# An antibody Fv against a conserved domain protein from Enterobacterales

The site on this target, a conserved domain protein from Enterobacterales, poses a mixed chemical problem. Phenylalanines and aliphatic side chains lie among lysines, glutamate and polar amides, spread over helix, strand and loop. A binder has to cover the greasy surface without cutting the neighbouring polar groups off from both water and hydrogen-bond partners.

Target sequence: MKLIYCKFFKKKMPQLESQPFPGKLGKRIFYEISKEAWNFWIVQQTILINEKNIDVSSKENREFLMKKMEDFFFLK

Starting Fv: VH: EVQLVQSGAEVKKPGSSVKVSCKASGYTFTAAVMHWVRQAPGQGLEWIGEIIPLSGFTNYNQKFKDRATLTVDKSTSTAYMELSSLRSEDTAVYYCARLYLTLDTHQGLDIWGQGTLVTVSS VL: DIQMTQSPSSVSASVGDRVTITCKASQGIDKQVAWYQQKPGKSPKLLIYAGGKLQSGVPSRFSDSGSGTDFTLTISSLQPEDFATYFCQQVVGFSWTFGGGTKVEIK

Structure prediction before any mutation:
Amino acid sequence: MKLIYCKFFKKKMPQLESQPFPGKLGKRIFYEISKEAWNFWIVQQTILINEKNIDVSSKENREFLMKKMEDFFFLK
Amino acid sequence: EVQLVQSGAEVKKPGSSVKVSCKASGYTFTAAVMHWVRQAPGQGLEWIGEIIPLSGFTNYNQKFKDRATLTVDKSTSTAYMELSSLRSEDTAVYYCARLYLTLDTHQGLDIWGQGTLVTVSS
Amino acid sequence: DIQMTQSPSSVSASVGDRVTITCKASQGIDKQVAWYQQKPGKSPKLLIYAGGKLQSGVPSRFSDSGSGTDFTLTISSLQPEDFATYFCQQVVGFSWTFGGGTKVEIK
Repeated sequence: MKLIYCKFFKKKMPQLESQPFPGKLGKRIFYEISKEAWNFWIVQQTILINEKNIDVSSKENREFLMKKMEDFFFLK
Repeated sequence: EVQLVQSGAEVKKPGSSVKVSCKASGYTFTAAVMHWVRQAPGQGLEWIGEIIPLSGFTNYNQKFKDRATLTVDKSTSTAYMELSSLRSEDTAVYYCARLYLTLDTHQGLDIWGQGTLVTVSS
Repeated sequence: DIQMTQSPSSVSASVGDRVTITCKASQGIDKQVAWYQQKPGKSPKLLIYAGGKLQSGVPSRFSDSGSGTDFTLTISSLQPEDFATYFCQQVVGFSWTFGGGTKVEIK
């Protein structure tokens, strides 16, 4: 189990087992965001989808969720 | 309303163990981290450790690593802290406190339990 | 572990005074310090999140400043309800640690 410095929790924590999705953001998350922080995002995303009745078949909504994910991990 | 309600005061003999419960209500238990902090009489605050209820992941203050055990029961939204091999220096008020992680939240323990006095005496 | 050295250990002050409490970290921690208030017999209460955000319901007379290793909590005009003990806390290290506390007392 590889430890990385998690930018979300600001401490050394276990890394994800693999890059979660392709592209620059997926790679950044793999190297900078811990498995535990990823799991918290999944909980937050589920809450967000349910509270706003987000239709994930919509490209606009998927882009919205992607931006929220980036903000969750990296913006203060 | 968001609450953390802890079990009642305990009197223990040296060498025994204590298990303090902390029941959460009013928020999504798995969307937070539960922390445990103690305060000896007239003293400051000392961090014991944390548990992530979603996964069971724990992180302990090195001082307590060999004696403290943090667990959760997700079905009852309850966290537990067990401290073994008790000694008089462990006499303190033990608090649970949550770190709630939302899209807008910075880090801080925003809700605390009422505290549980554990007295260790012969 | 990151040590938090808090000073002074106590301060006597009057209503209306400006009160300043200092914490020094044993290594750089950016602005990752939270502040708490505790009254006798009560649980601690979060005042300021790490990063400087005030907790909901906390009056604007409370503020913090600093980065790196030196941090300050300021009460701009002390009120009767502010007589309490205050703690800083770092949230960066492997273990979280608190400062030793500062008791603000009536002069």

Every structure and binding effect described here is computed, not measured. Binder residues carry H: for the heavy chain or L: for the light chain, numbered sequentially along each, and target residues have no prefix.

In the starting design, CDR-H2 reaches M13, P14 and the helical residues E36, N39, F40 and V43, with a salt bridge from H:E50 to K11 and a hydrogen bond from H:S55 to E36. CDR-H3 lies against F8, F9, F40, Q44 and L48. H:V33 also meets F40, and L:Q32 rests against K10. Each mutant is built from the best design so far and compared with it.

## CDR-H2 across strand and helix

The H:F57→L mutant is built from the starting design and is predicted to be the weaker binder. The ring of H:F57 lies against M13, P14 and E36, spanning strand and helix. With leucine, the binder cannot be placed reliably, so there are no new contacts to read. Leucine is still hydrophobic, which suggests that the ring's breadth or flatness matters.

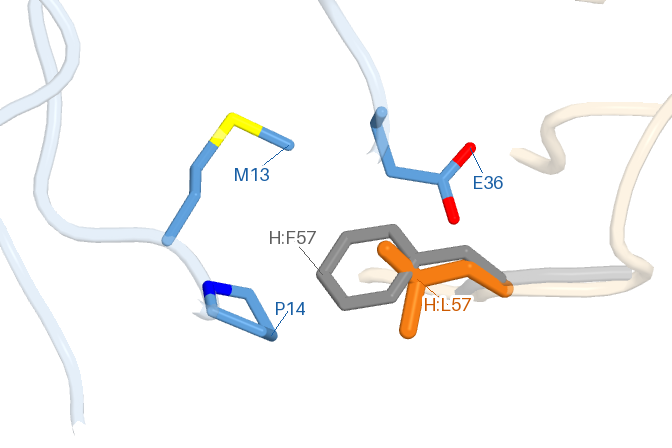
H:F57→L, with the old side chain in gray, the new one in orange and target residues M13, P14 and E36 in blue. Only one of the repeated predictions is pictured each time, with dashes for its possible hydrogen bonds; the discussion ignores those that don't recur across predictions.

For H:I52→T, the prediction is a much worse binder. Isoleucine sits against E36 and the ring of F40, while the threonine mutant has no dependable bound structure. Threonine keeps the branched shape but is shorter and carries a hydroxyl, probably a poor exchange beside an aromatic ring.

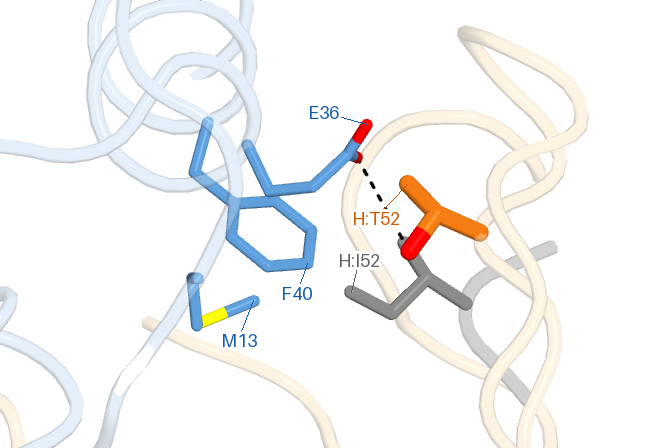
H:I52→T beside target residues M13, E36 and F40.

With H:I52→K, the modelled complex seems far more loosely bound. Lysine could in principle pair with E36, but no trustworthy arrangement emerges to replace isoleucine's contacts with E36 and F40. Together with the threonine result, this points to a need for compact, nonpolar bulk. H:I52 stays.

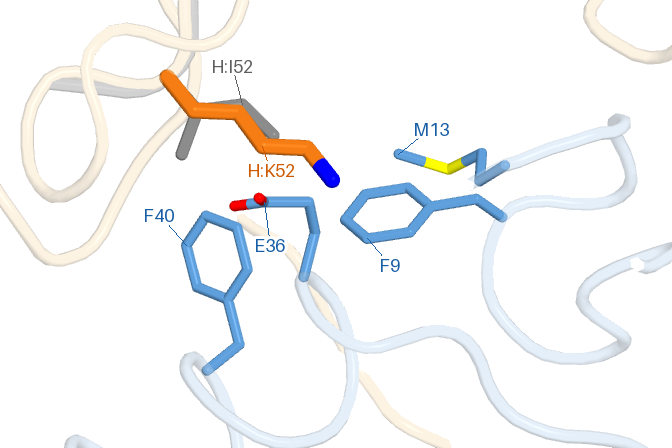
H:I52→K laid onto the earlier design's pose, with target residues F9, M13, E36 and F40.

With H:N59→V in place, the binder is expected to match the best design so far. Asparagine only grazes K11, and valine settles against it, but L:Q32 loses its contact with K10. The gain and loss may cancel, or both may be minor. The swap is not kept.

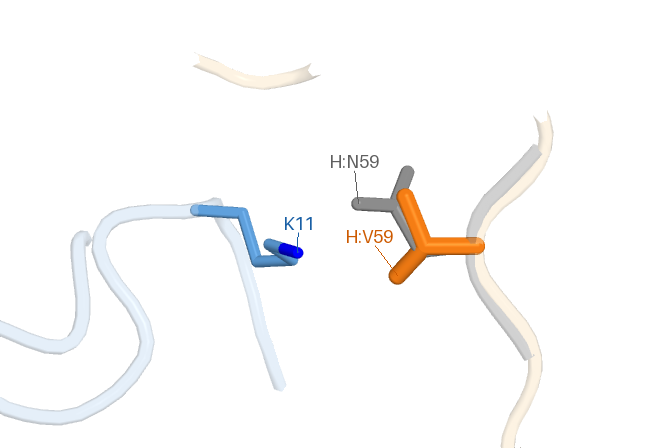
H:N59→V near target residue K11, with the old binder laid onto the new pose.

The computed binding call for H:L54→G is essentially unchanged. Leucine touches N39 and V43 on the helix, whereas glycine holds no lasting contact, and L:Q32 again leaves K10. These contacts apparently contribute little, a reminder that a residue can touch the target without anchoring the complex. Leucine is retained.

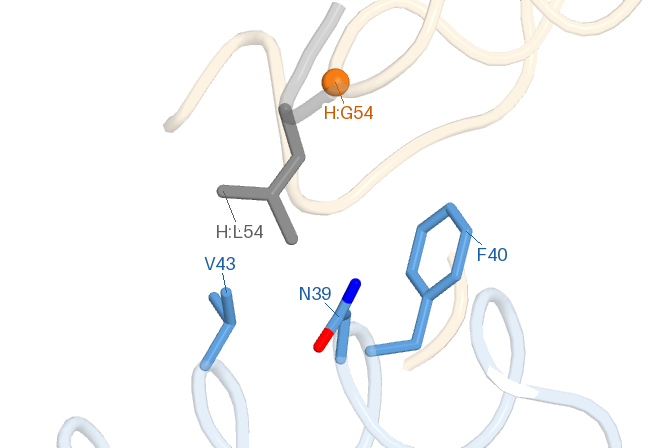
H:L54→G beside target residues N39, F40 and V43.

The H:F57→S mutant, also made from the starting design, is predicted to be by far the weaker binder. The ring's contacts with M13, P14 and E36 give way to an uncertain placement. Serine fares worse than leucine, plausibly because it gives up hydrophobic bulk as well as aromatic shape.

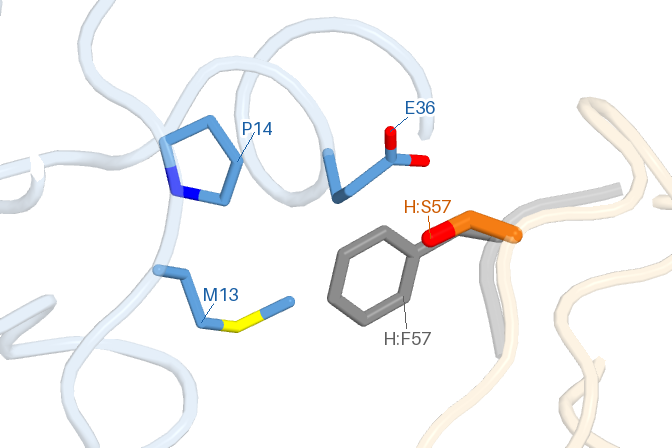
H:F57→S laid onto the earlier design's pose, with target residues M13, P14 and E36.

## CDR-H3 and the phenylalanine cluster

For H:L101→V, the prediction is a much better binder. Leucine contacts F8, F9 and F40, while valine contacts F8, F40 and F72. Both make a backbone hydrogen bond to Q44. The shorter side chain, branched close to the backbone, may seat more comfortably among the rings, although the change of partners alone hardly explains so large a gain. This mutant becomes the best design so far.

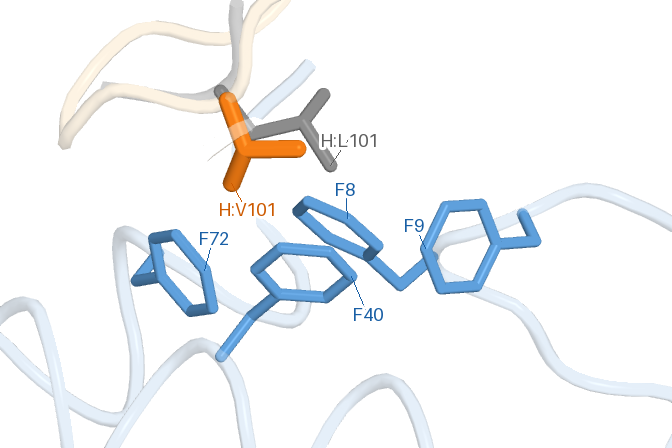
H:L101→V among target residues F8, F9, F40 and F72.

With H:T105→F, the modelled complex seems more tightly bound. Threonine reaches only F8, but phenylalanine lies against both F8 and F9, and elsewhere L:F94 comes into contact with K12. A broad ring probably shields more of this aromatic loop from water than a small, polar side chain can. The swap is carried forward alongside H:V101.

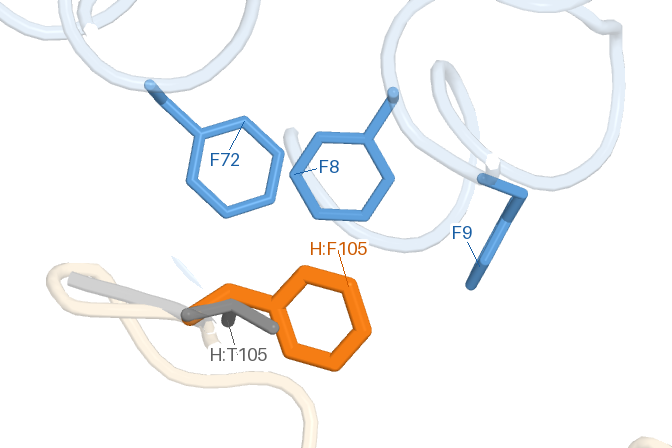
H:T105→F beside target residues F8, F9 and F72.

## CDR-L3 and CDR-H2 along the strand

With L:V92→T in place, the binder is predicted to perform about as well as the best design so far. Valine just brushes K10 and K11, and threonine forms a hydrogen bond to the K10 backbone. Such a bond replaces others made with water, which may be why it brings no net benefit. Valine stays.

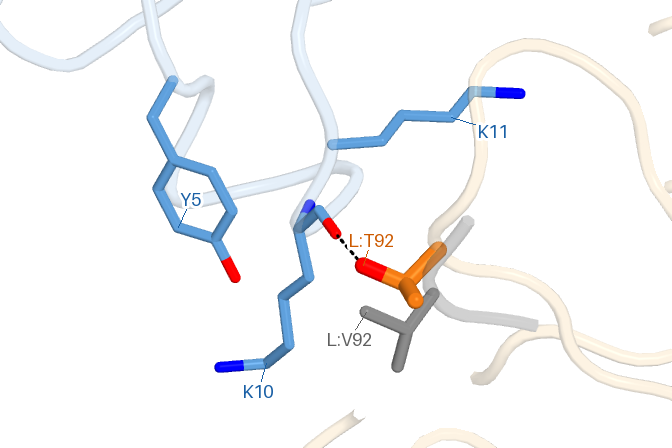
L:V92→T near target residues Y5, K10 and K11.

The computed binding call for H:F57→N is greatly weakened. Where phenylalanine covers M13, P14 and E36, asparagine leaves the bound arrangement unresolved. Its amide is planar but small and polar, so flatness alone seems insufficient, even with the revised CDR-H3 present.

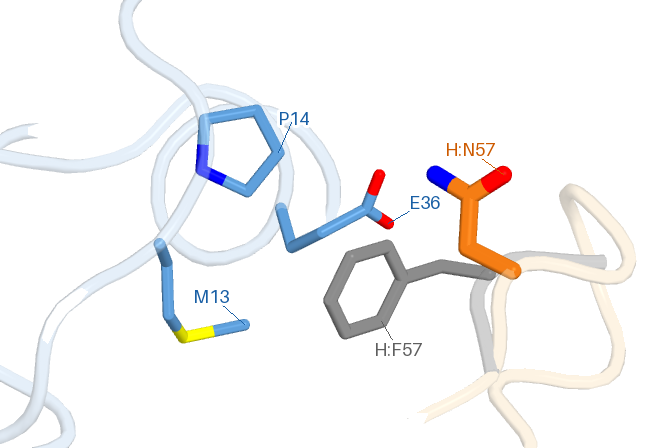
H:F57→N laid onto the earlier design's pose, with target residues M13, P14 and E36.

## The CDR3 loops from helix to strand

The H:L103→V mutant is predicted to bind more weakly than its parent. In the best design so far, this CDR-H3 leucine reaches W41, Q44 and L48, and valine keeps only Q44. It is presumably too short to meet the hydrophobic partners. The same swap that helps at H:101 hurts two positions along, and it is dropped.

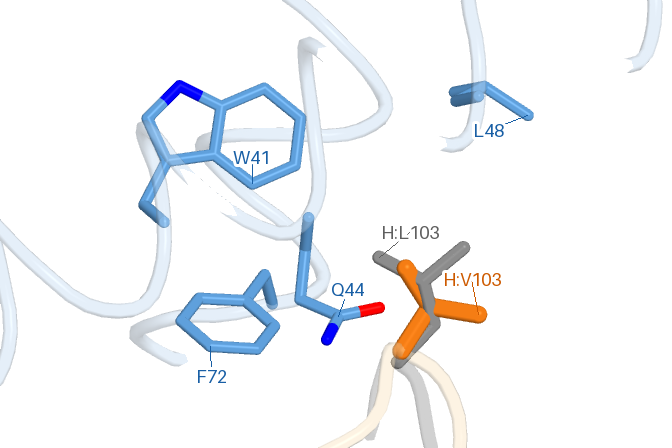
H:L103→V beside target residues W41, Q44, L48 and F72.

For L:V91→T, the prediction is a roughly neutral change. This CDR-L3 valine has no persistent contact with the target, and threonine only skims F9. Exchanging side chains of similar size at the margin probably alters little, and the swap is not adopted.

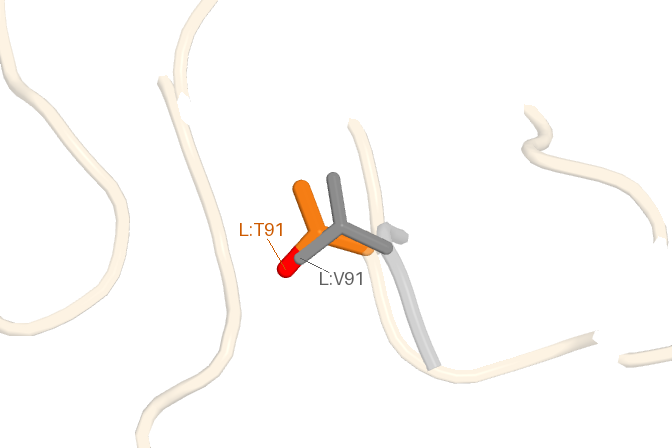
L:V91→T, with no target residue close enough to be drawn.

With L:F94→N, the modelled complex seems more tightly held. Phenylalanine leans on K12, whereas asparagine lies against K11 and hydrogen-bonds to the K12 backbone. A small amide may suit the exposed backbone of this lysine-rich strand better than a ring does. Since the backbone bond from L:T92 brings no gain, geometry or removal of the ring may also count. L:N94 joins the best design so far.

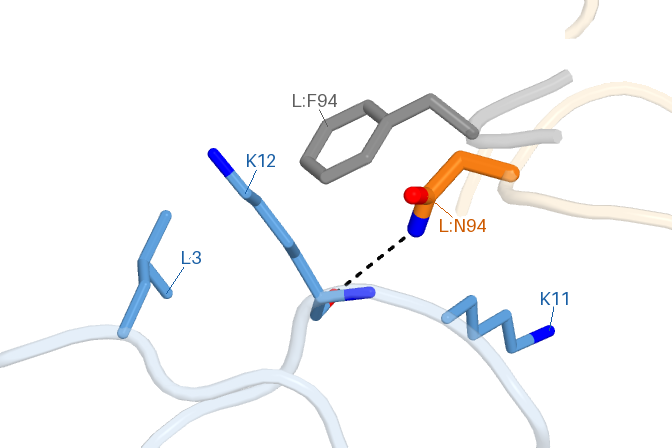
L:F94→N near target residues L3, K11 and K12.

With H:Q107→Y in place, the binder is expected to fall far short of the best design so far. Glutamine hardly reaches F9, while tyrosine hydrogen-bonds to the F8 backbone and presses against K10. Its neighbours change too: H:F105 loses F9, and L:Q32 trades its packing against K10 for a hydrogen bond. The bulky ring may disturb aromatic packing that is worth more than the new bonds. Glutamine stays.

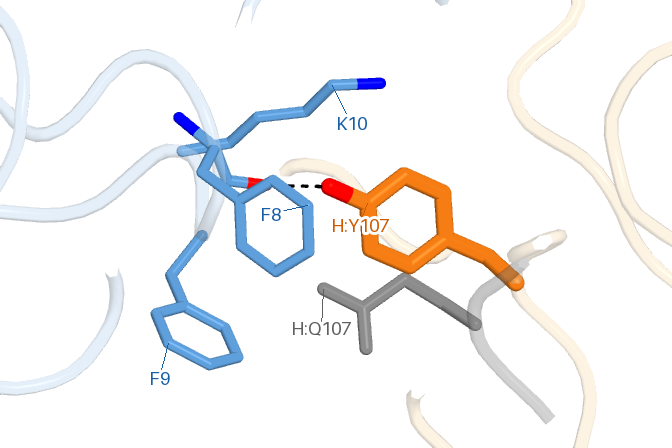
H:Q107→Y beside target residues F8, F9 and K10.

## CDR-H2 and CDR-H1 around E36 and F40

The computed binding call for H:F57→I is sharply weakened. Isoleucine keeps the contact with E36 but loses M13 and P14, and a new contact between H:T28 and I47 does not compensate. Read with leucine, serine and asparagine, this suggests that the position needs a broad nonpolar face able to touch strand and helix at once.

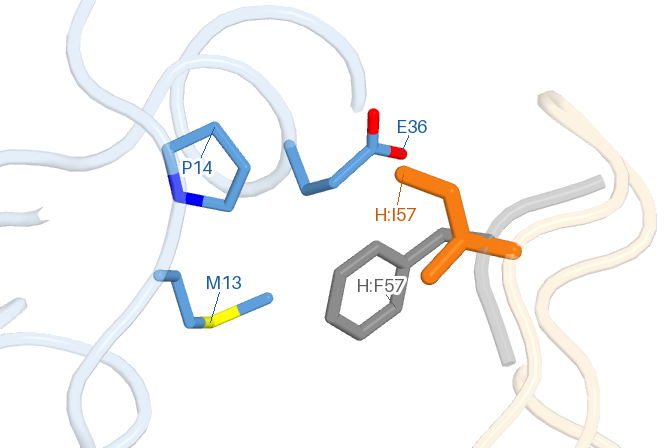
H:F57→I beside target residues M13, P14 and E36.

The H:V33→L mutant is predicted to be neither stronger nor weaker than the best design so far. Valine in CDR-H1 touches F40, and leucine extends to F9 as well. There appears to be room for the extra carbon, but the contacts do not explain why it earns nothing. Valine is kept.

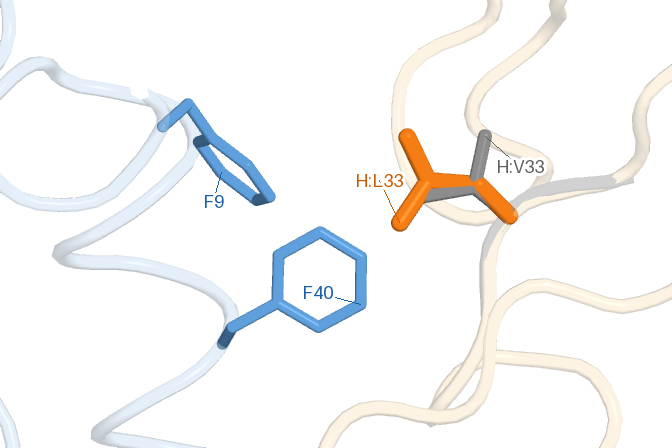
H:V33→L beside target residues F9 and F40.

## CDR-H3 beside F8, F9 and K76

For H:H106→Y, the prediction is little change in binding. Histidine makes only glancing contact with K76, the target's terminal residue. Tyrosine rests against it, and H:D104 gains a salt bridge to the same lysine. Chain ends tend to be mobile and well hydrated, so holding this one may cost about as much as it returns. The swap is set aside.

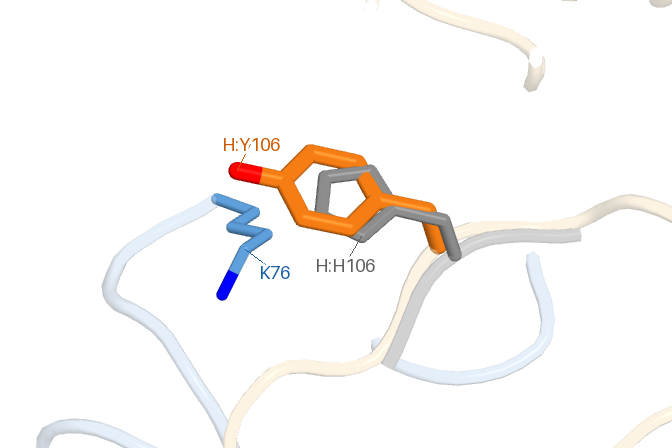
H:H106→Y near target residue K76.

With H:F105→M, the modelled complex seems much more loosely bound. Methionine keeps F8 but lets go of F9. Threonine also misses F9 from this position, which supports the idea that a rigid ring covering both phenylalanines is what helps. Methionine's flexibility may add a further cost. H:F105 stays.

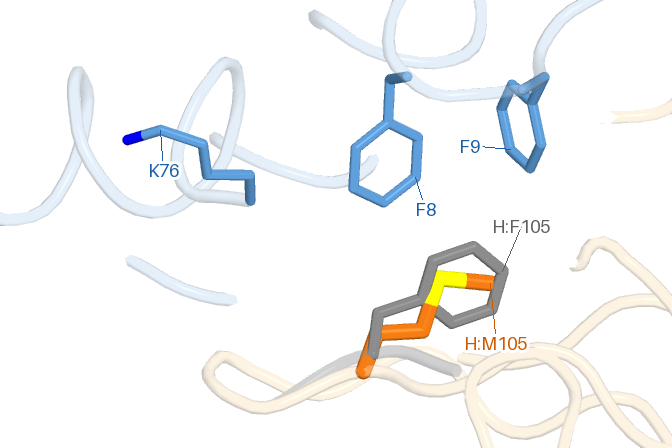
H:F105→M beside target residues F8, F9 and K76.

## The whole interface

The best design overall is H:L101→V + H:T105→F + L:F94→N. It is predicted to bind far better than the start, and its interface is modelled with confidence.

Final Fv: VH: EVQLVQSGAEVKKPGSSVKVSCKASGYTFTAAVMHWVRQAPGQGLEWIGEIIPLSGFTNYNQKFKDRATLTVDKSTSTAYMELSSLRSEDTAVYYCARLYVTLDFHQGLDIWGQGTLVTVSS VL: DIQMTQSPSSVSASVGDRVTITCKASQGIDKQVAWYQQKPGKSPKLLIYAGGKLQSGVPSRFSDSGSGTDFTLTISSLQPEDFATYFCQQVVGNSWTFGGGTKVEIK

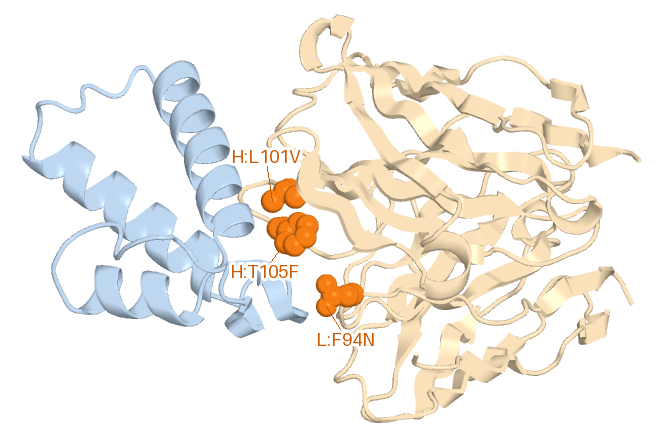
The whole final complex, with the target in pale blue, the binder in pale orange and the side chains that differ from the start as orange spheres.

The predictions favor closely fitted hydrophobic side chains over the target's aromatic surface. In CDR-H3, that means a compact valine at H:101, which in the final model meets F8, F9, F40 and F72 and keeps its backbone bond to Q44. It also means a longer leucine at H:103 for W41 and L48, and a phenylalanine at H:105 across F8 and F9. In CDR-H2, they favor isoleucine at H:52 against F40 and phenylalanine at H:57 across M13, P14 and E36.

Along the lysine-rich strand, the predictions favor a small amide at L:94 that bonds to the K12 backbone. The H:E50 salt bridge and H:S55 hydrogen bond remain in the final design, though no mutant tests their worth. The swaps tried at H:33, H:54, H:59, H:106, L:91 and L:92 leave predicted binding about level, even where they add contacts. The changes to avoid, by these predictions, are polar or charged residues at H:52, loss of the ring at H:57 or H:105, a shorter side chain at H:103, and a bulky ring at H:107.